Mutating an antibody Fv against a bacterial GCN5-like N-acetyltransferase

The target, a bacterial GCN5-like N-acetyltransferase: MPDMLVKLYDLPDNGALLERLRGEGITVKRAMTGDKQAIVDFVGHHFTDSWRNECETAFSPLPVHCYIAVKEGSVIGFACHDVVMKNFFGPTGVLDDYRGLGIGKALLLECLSAMRQNGYGYAIIGWVEDALPFYEKCVGAIAIPDSFPGVFRDMIKLG

The starting antibody Fv: VH: QVQLQQPGAELVKPGASVKLSCKASGYSILRGYMNWVKQRPGQGLEWIGNIDPEYDYTHYNEKFKNKATLTVDTSSSTAYMQLSSLTSDDSAVYYCANGPRDFTYWGQGTLVTVSA VL: DIVMTQAAPSVPVTPGESVSISCRSSKSLDRYRSPIKLYWFLQRPGQSPQLLIYRVSRRYSGVPDRFSGSGSGTAFTLRISRVEAEDVGVYYCLQELDGIATFGAGTKLELK

The predicted pose of the binder on its target:
């Protein structure tokens, strides 16, 4: 369950993917503060309480550190940055019924692009469980050796 | 119409190999992992392994690690499992499963019979 | 390797009764950052398995609301309220952790 390093100067372009998703009725956008409760409830209902807690933190700063995918007025995916720790990407998730459409990649690239625009040279993807191949293929992420439990050792359950 | 199509039966000799196919239609094979499952007559389900058709990454049950090889051809929407060095213990129905949640759609199964 | 145990190989039931089917894992399936991948399937005689429940408690589309799943850690339960004749068959749990999946041995639901 390593952390992974991303070179933000090597990010692929997201424009064509975003345009294709819009053609399929799917909008990827930064969350608005007024939608906080709906998004946080979506995350808690479909994913985990730990992700709900982290996602809620994304609504304290301006601009908001959360991106969402929306279809027909409903949230179908989310991704956050700078909520687990500074310079970290995550959590992120897409509803199972909408997997395989590139939504996860679009959310990832929007968050990482925002981090690059904020002045980061690199980003960390923390506690990568099953998704290591996804991050390697999408953004050329590199596993950090010996990174588990790493910075997460300070959590109550690990400390 | 959403469908996973598998051949109905394969008759093979001991020691040979067989390559089983599983073709997805009516949806994108990329919607989830392609899983393969074995069931001997009158017995339970046994997970063999899976392949991520988008990222070409595989996981195998240790029991089948040297028996099965999983591949996918996304251009033809077809997944394959090759079973090698066949013995009578390999006689079973082999299912593929795929789609959202990785186990949403199931093929009808291929009956493999290993007989001299 | 995680072992999934369905202690009851069969469960006799009268139509209209409620029944619970248990599944236990050899180690905790709890995940800090990801949902638990725990599934329930029904296999009717001569048919392929069909998905009933995913992520412990989520019903697949078209599955009647008399089916419900629950559990955490090492203990998981499929509950069937008001059993109907079409519910007979073998019920399997399946877990997936770190890409490796394991079925339970199955529990056959039989009408009395």
């Amino acid at each position: 369950m390593p952390d992974m390093l991303v070179k933000l100067y090597d990010l692929p372009d997201n424009g064509a993917l975003l345009e294709r998703l819009r053609g399929e009725g799917i909008t990827v956008k930064r969350a608005m503060t007024g939608d906080k409760q709906a998004i946080v409830d979506f995350v808690g209902h479909h994913f985990t309480d730990s992700w709900r807690n982290e996602c809620e933190t994304a609504f304290s700063p301006l601009p908001v550190h959360c991106y969402i995918a929306v279809k027909e007025g409903s949230v179908i995916g989310f991704a956050c940055h700078d909520v687990v720790m500074k310079n970290f990407f995550g959590p992120t998730g897409v509803l199972d019924d909408y997997r395989g459409l590139g939504i996860g990649k679009a959310l990832l690239l929007e968050c990482l692009s925002a981090m690059r625009q904020n002045g980061y040279g690199y980003a960390i993807i923390g506690w990568v469980e099953d998704a290591l191949p996804f991050y390697e293929k999408c953004v050329g992420a590199i596993a950090i050796p010996d990174s588990f439990p790493g910075v997460f050792r300070d959590m109550i359950k690990l400390g | 119409q959403v469908q996973l199509q598998q051949p109905g039966a394969e008759l093979v000799k001991p020691g040979a190999s067989v390559k089983l196919s599983c073709k997805a239609s009516g949806y994108s094979i990329l919607r989830g992992y392609m899983n393969w499952v074995k069931q001997r007559p009158g017995q339970g389900l046994e997970w063999i392994g899976n392949i991520d058709p988008e990222y070409d990454y595989t996981h195998y049950n240790e029991k089948f690690k040297n028996k099965a090889t999983l591949t996918v051809d996304t251009s033809s929407s077809t997944a394959y499992m090759q079973l090698s060095s066949l013995t009578s213990d390999d006689s079973a129905v082999y299912y593929c499963a795929n789609g959202p949640r990785d186990f949403t759609y199931w093929g009808q199964g291929t009956l493999v019979t290993v007989s001299a | 390797d995680i072992v999934m145990t369905q202690a009851a190989p069969s469960v006799p039931v009268t139509p209209g009764e409620s029944v619970s089917i248990s599944c236990r894992s050899s180690k905790s399936l709890d995940r800090y950052r990801s949902p638990i991948k725990l599934y329930w399937f029904l296999q009717r005689p001569g048919q392929s398995p069909q998905l009933l429940i995913y992520r412990v408690s989520r019903r697949y589309s078209g599955v009647p609301d008399r089916f419900s799943g629950s559990g955490s850690g090492t203990a998981f339960t499929l509950r069937i309220s008001r059993v109907e004749a079409e519910d007979v068959g073998v019920y399997y749990c399946l877990q997936e952790l770190d890409g490796i999946a394991t079925f339970g041995a199955g529990t056959k639901l039989e009408l009395k």

On the target, the site takes in helical residues such as Phe47, Trp51, Glu54 and Pro133, and two loop regions, one carrying Asp96, Asp97 and Arg99, the other Trp127, Glu129 and Asp130. The starting heavy chain meets the target around Asp97 and Pro133, while the first light-chain binding loop, CDR-L1, spans Phe47, Trp51 and Trp127.

Numbering is sequential along each chain. Antibody residues are labelled heavy-chain or light-chain, and unlabelled residues belong to the target. All structures and binding outcomes here are computer predictions, not measurements.

1. The heavy-chain L30K + R31F plus light-chain R33M variant is predicted to bind far more weakly than the starting design. Heavy-chain Leu30 only grazes Gly100, but its CDR-H1 neighbour, heavy-chain Arg31, hydrogen bonds to the Asp97 and Arg99 backbones. Light-chain Arg33, in CDR-L1, forms a salt bridge with Glu54, packs against Trp127 and makes a backbone hydrogen bond with Trp51. Phenylalanine and methionine cannot replace the arginines' polar side-chain interactions, though the variant has no reliable pose and no single mutation can be blamed.

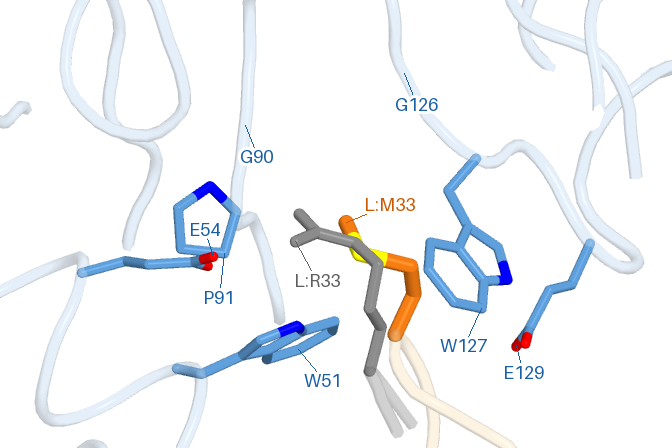
Light-chain R33M near Trp51, Glu54 and Trp127, with the old side chain gray, the new one orange and target residues blue. Here and below, any dashes link polar atoms that lie close in one sampled model; the text counts only contacts that most of the models share.

2. Benchmarked against the starting design, light-chain R33L ranks lower for predicted binding. Leucine keeps some hydrophobic surface but lacks the charge and reach to pair with Glu54. Losing that salt bridge is a plausible cause, although the model cannot place this variant with confidence either.

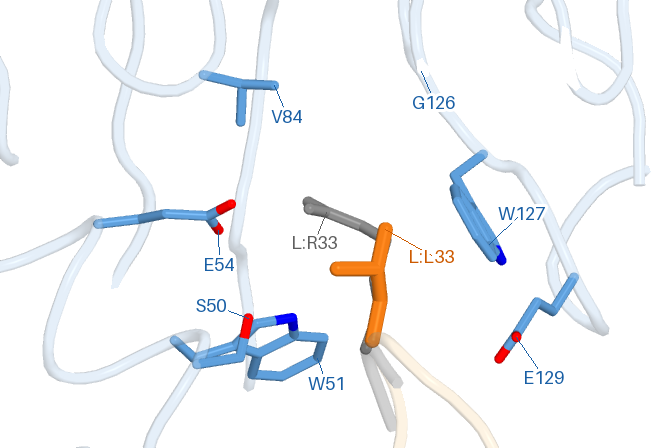
Light-chain R33L with Trp51, Glu54 and Trp127.

3. The predicted consequence of heavy-chain Y33R is strengthened binding. The tyrosine in CDR-H1 scarcely reaches Asp130, whereas arginine forms a salt bridge with it, probably the main benefit on this acidic loop. Elsewhere, heavy-chain Arg101 gains a salt bridge to Asp96, and light-chain Tyr32 loses a backbone hydrogen bond with Ser50. The mutation is carried forward.

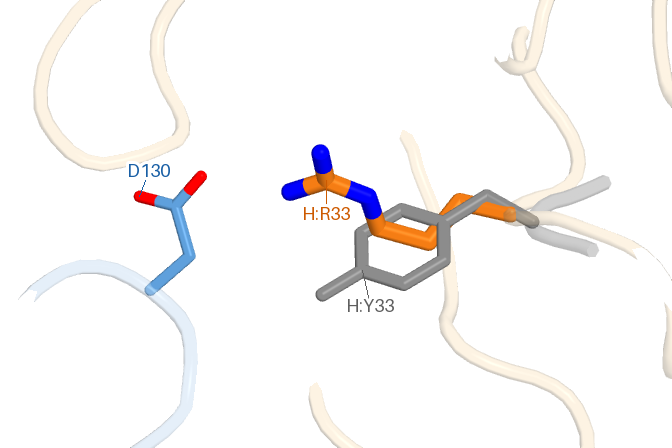
Heavy-chain Y33R with Asp130.

4. The light-chain S34T variant is predicted to bind more strongly than the best design so far. Threonine preserves the serine's hydrogen bond from CDR-L1 to Glu129 and adds packing against Trp51 and Glu129. Its extra methyl group seems to fill space without sacrificing the useful hydroxyl. This mutation is kept too.

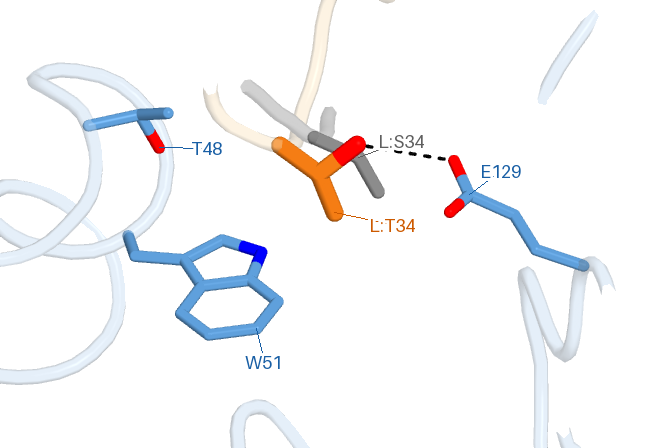
Light-chain S34T with Thr48, Trp51 and Glu129.

5. Compared with the best design so far, heavy-chain R31Q plus light-chain P35I ranks higher for predicted binding. Glutamine retains the hydrogen bond to the Asp97 backbone, so that contact needs no positive charge. In CDR-L1, proline packs against Phe47 and Thr48, and isoleucine against Phe47 alone. Light-chain Arg31 also loses its salt bridge to Glu129. The contacts do not explain the gain, and both mutations go forward without separate credit.

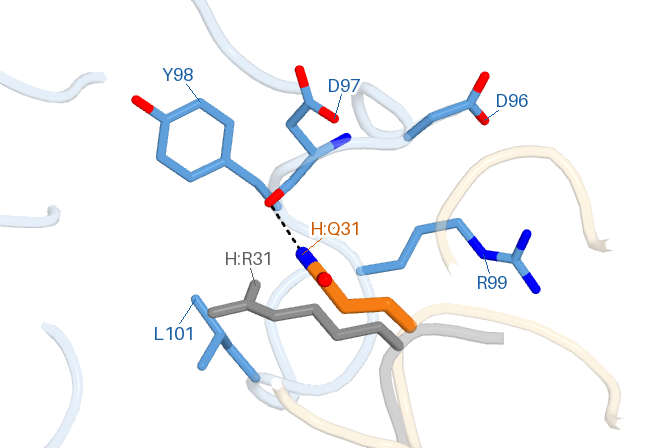
Heavy-chain R31Q with Asp96, Asp97 and Arg99.

6. Heavy-chain T104D plus light-chain R31L + I36V is predicted to strengthen binding. The first position lies in CDR-H3 and the others in CDR-L1. None of the new side chains holds a steady target contact, and of the old ones only light-chain Arg31 brushes Met1. The benefit may be indirect, through loop shape: backbone hydrogen bonds appear between heavy-chain Pro100 and Arg99, and between light-chain Arg33 and Trp51. Against that, heavy-chain Arg33 now sits near the like-charged Arg99, and heavy-chain Tyr57 loses a hydrogen bond. All three mutations are retained.

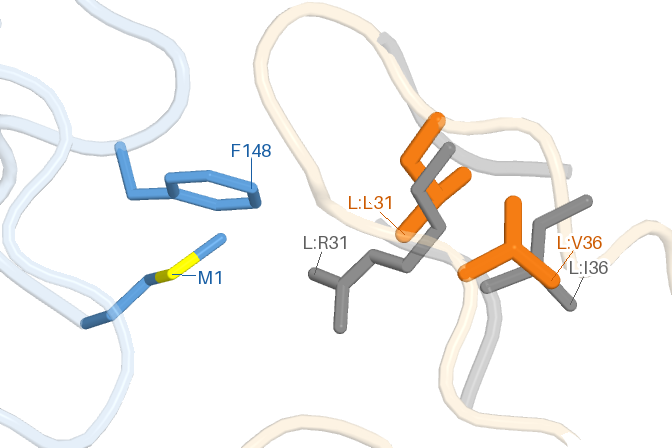
Light-chain R31L + I36V with Met1 and Phe148.

7. The heavy-chain R33Y + P100A plus light-chain D98S variant is expected to show far weaker binding than the best design so far. Restoring tyrosine removes the salt bridge to Asp130. Alanine in CDR-H3 keeps the proline's contacts with Asp96 and Arg99, while the CDR-L3 position only skims the target as either aspartate or serine. Heavy-chain Gln31 and light-chain Gly99 also lose hydrogen bonds. Step 3 makes the reversion a likely contributor, but the other mutations may share the cost. The variant is dropped.

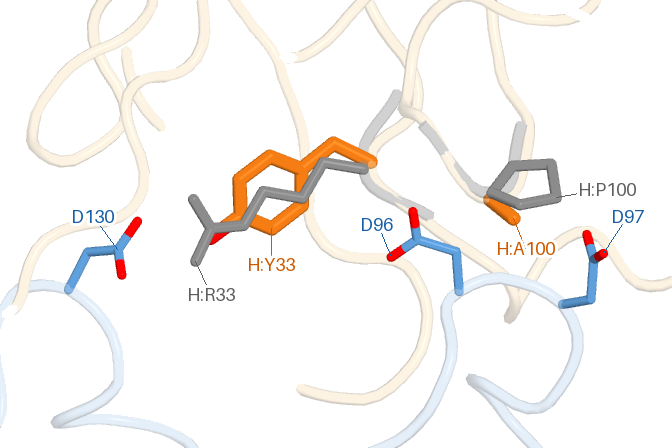
Heavy-chain R33Y + P100A with Asp96, Asp97 and Asp130.

8. Benchmarked against the best design so far, heavy-chain R101N plus light-chain R33T ranks far lower for predicted binding. Heavy-chain Arg101, in CDR-H3, forms salt bridges with Asp96 and Asp97, whereas asparagine hardly reaches Asp96. Threonine likewise gives up the light-chain arginine's hold on Trp51 and Glu54 and merely brushes Trp127. New CDR-L1 contacts with Lys157 and Leu158 apparently cannot offset removing a positive charge from each of two acidic patches. Neither mutation is kept.

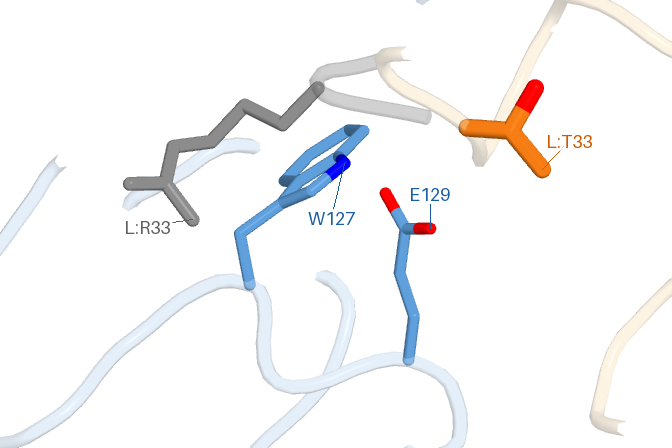
Light-chain R33T with Trp127 and Glu129, the old binder laid onto the new pose.

9. The expected consequence of light-chain I35W is weakened binding. Tryptophan extends the isoleucine's packing on Phe47 to His46 and Thr48, and salt bridges form elsewhere. However, light-chain Tyr32, in the same loop, loses its packing on Ser50 and its backbone hydrogen bond with Trp127. The bulky ring may displace CDR-L1, so touching more residues need not mean a better fit. Isoleucine stays.

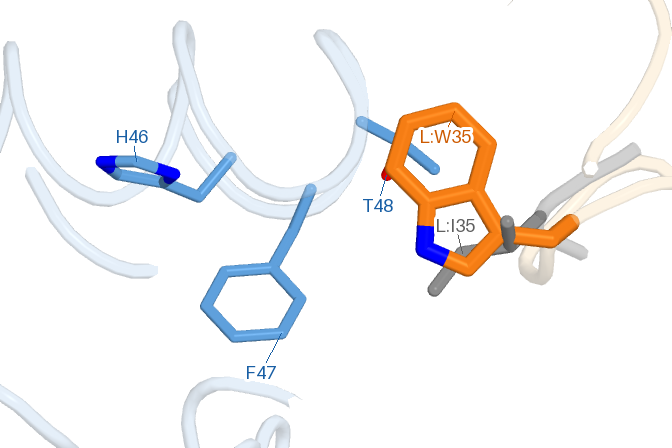
Light-chain I35W with His46, Phe47 and Thr48.

10. The heavy-chain Q31Y variant is expected to bind far more weakly than the best design so far. Tyrosine lies against Arg99, Gly100 and Leu101 but abandons the hydrogen bond to the Asp97 backbone, and heavy-chain Arg101 loses its salt bridge to Asp96. Arginine and glutamine both make that hydrogen bond, suggesting that the position suits a flexible donor better than an aromatic ring, which also fits step 1. Glutamine stays.

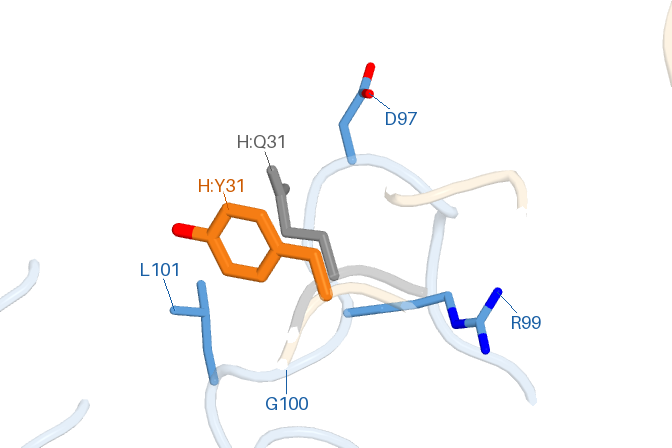
Heavy-chain Q31Y with Asp97, Arg99, Gly100 and Leu101.

11. Set against the best design so far, light-chain R55L + D98L ranks about equally for predicted binding. In CDR-L2, leucine forfeits the arginine's hydrogen bonds to the His46 and Phe47 backbones. In CDR-L3, leucine packs against Glu129, where aspartate only skims the acidic loop. A loss and a gain may cancel, or neither may matter much; the pair cannot tell us which. It is not adopted.

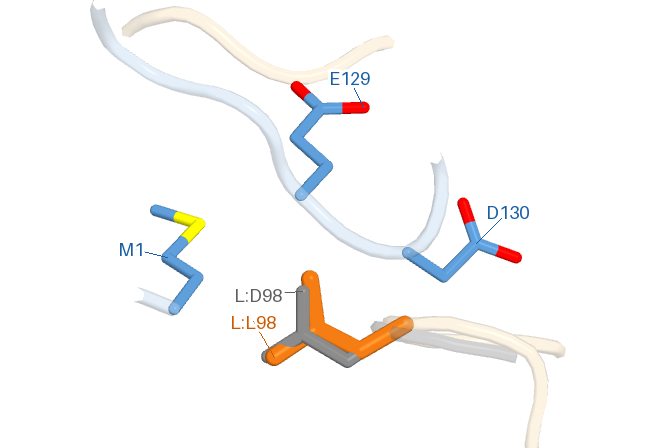
Light-chain D98L with Met1, Glu129 and Asp130.

12. Light-chain Y60A is predicted to leave binding about the same. Neither tyrosine nor alanine at this CDR-L2 position makes a lasting target contact, which probably explains why removing the ring matters so little. The only other difference is that light-chain Asp98 packs against Met1. The tyrosine remains.

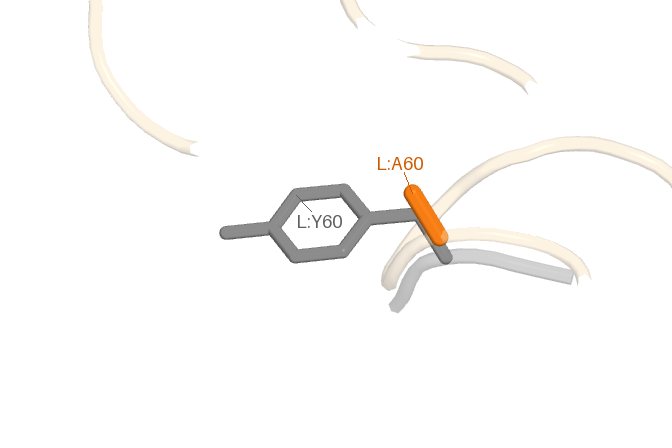
Light-chain Y60A, with no target residue close enough to draw.

13. The heavy-chain Y57W plus light-chain R33P variant is predicted to show far weaker binding than the best design so far. In CDR-H2, tryptophan keeps the tyrosine's packing on Pro133 and adds Asp130 and Ala131. Proline retains packing on Trp127 but loses the Glu54 salt bridge and the backbone hydrogen bond with Trp51. It has neither a charge nor a backbone NH, and given step 2 it is the likelier cause, though the tryptophan is untested alone. Both are discarded.

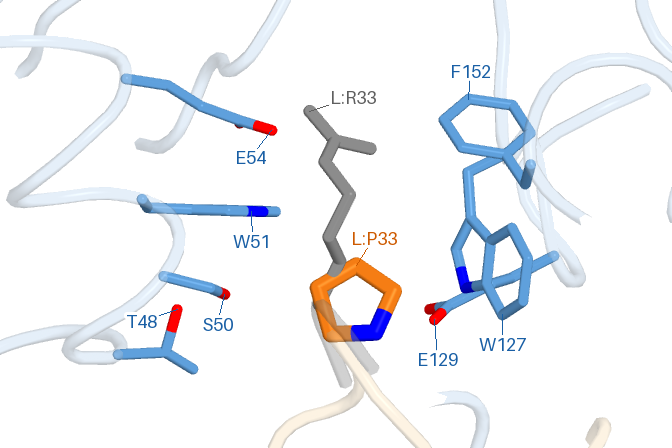
Light-chain R33P with Trp51, Glu54 and Trp127.

14. Compared with the best design so far, light-chain G99E ranks far lower for predicted binding. This CDR-L3 glycine makes a backbone hydrogen bond with Asp130. Glutamate loses that bond and presses a side chain, along with a like charge, against the aspartate. Light-chain Lys37 gains a salt bridge to Asp130, while heavy-chain Tyr55 loses its backbone hydrogen bond with Lys137. Crowding and repulsion could both contribute. Glycine stays.

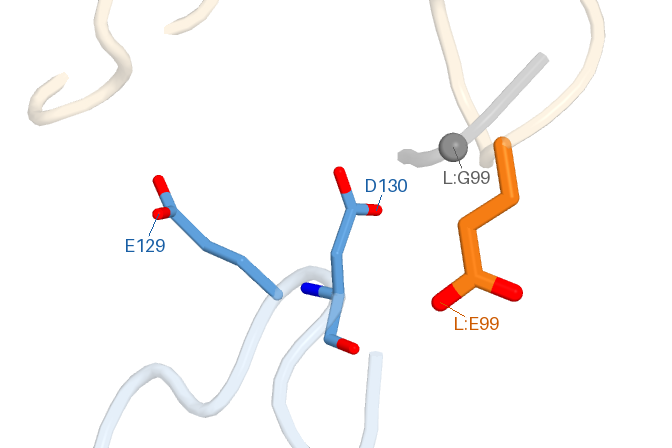
Light-chain G99E with Glu129 and Asp130.

15. The predicted consequence of light-chain G99L is greatly weakened binding. Leucine also packs against Asp130 and loses the backbone hydrogen bond, and light-chain Lys37 again gains its salt bridge. Because leucine is neutral, repulsion cannot explain both results. More likely, only a very small or flexible residue lets this backbone approach Asp130. Glycine is retained.

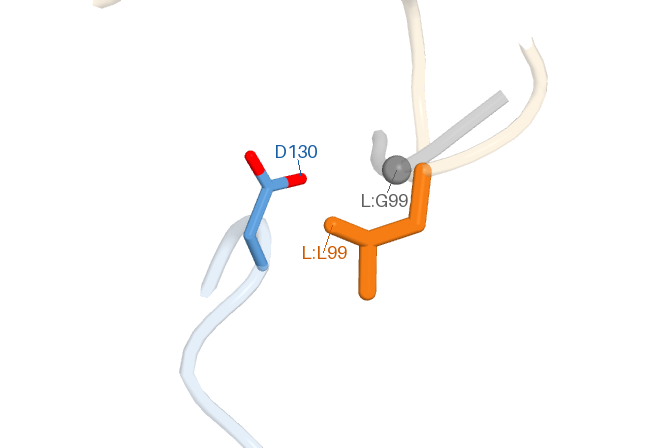
Light-chain G99L with Asp130.

The best design overall comes from step 6 and is predicted to bind far better than the start, with a confidently modelled interface. It carries heavy-chain R31Q + Y33R + T104D and light-chain R31L + S34T + P35I + I36V.

Its sequence: VH: QVQLQQPGAELVKPGASVKLSCKASGYSILQGRMNWVKQRPGQGLEWIGNIDPEYDYTHYNEKFKNKATLTVDTSSSTAYMQLSSLTSDDSAVYYCANGPRDFDYWGQGTLVTVSA VL: DIVMTQAAPSVPVTPGESVSISCRSSKSLDLYRTIVKLYWFLQRPGQSPQLLIYRVSRRYSGVPDRFSGSGSGTAFTLRISRVEAEDVGVYYCLQELDGIATFGAGTKLELK

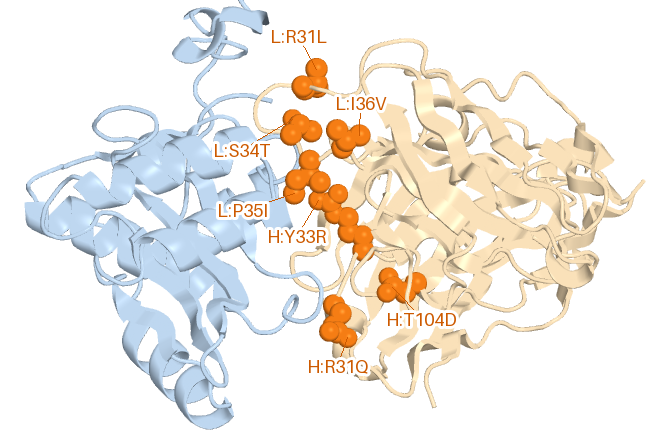
The whole final complex, with the target pale blue, the binder pale orange and side chains that differ from the start as orange spheres.

The predictions favor arginines facing this target's acidic patches: heavy-chain Arg33 at Asp130, light-chain Arg33 at Glu54 and, with less direct evidence, heavy-chain Arg101 at Asp96 and Asp97. They also favor a flexible hydrogen-bond donor at heavy-chain 31, threonine at light-chain 34 beside Glu129, a moderately sized hydrophobic side chain at light-chain 35 against Phe47, and glycine at light-chain 99. In the model, aromatic packing comes from light-chain Tyr32 around Trp127 and heavy-chain Tyr55 at Phe134 and Cys138, though neither is mutated here. Light-chain 60 appears tolerant. The predictions argue against removing those three arginines, placing bulky rings at heavy-chain 31 or light-chain 35, and crowding Asp130 with a side chain at light-chain 99.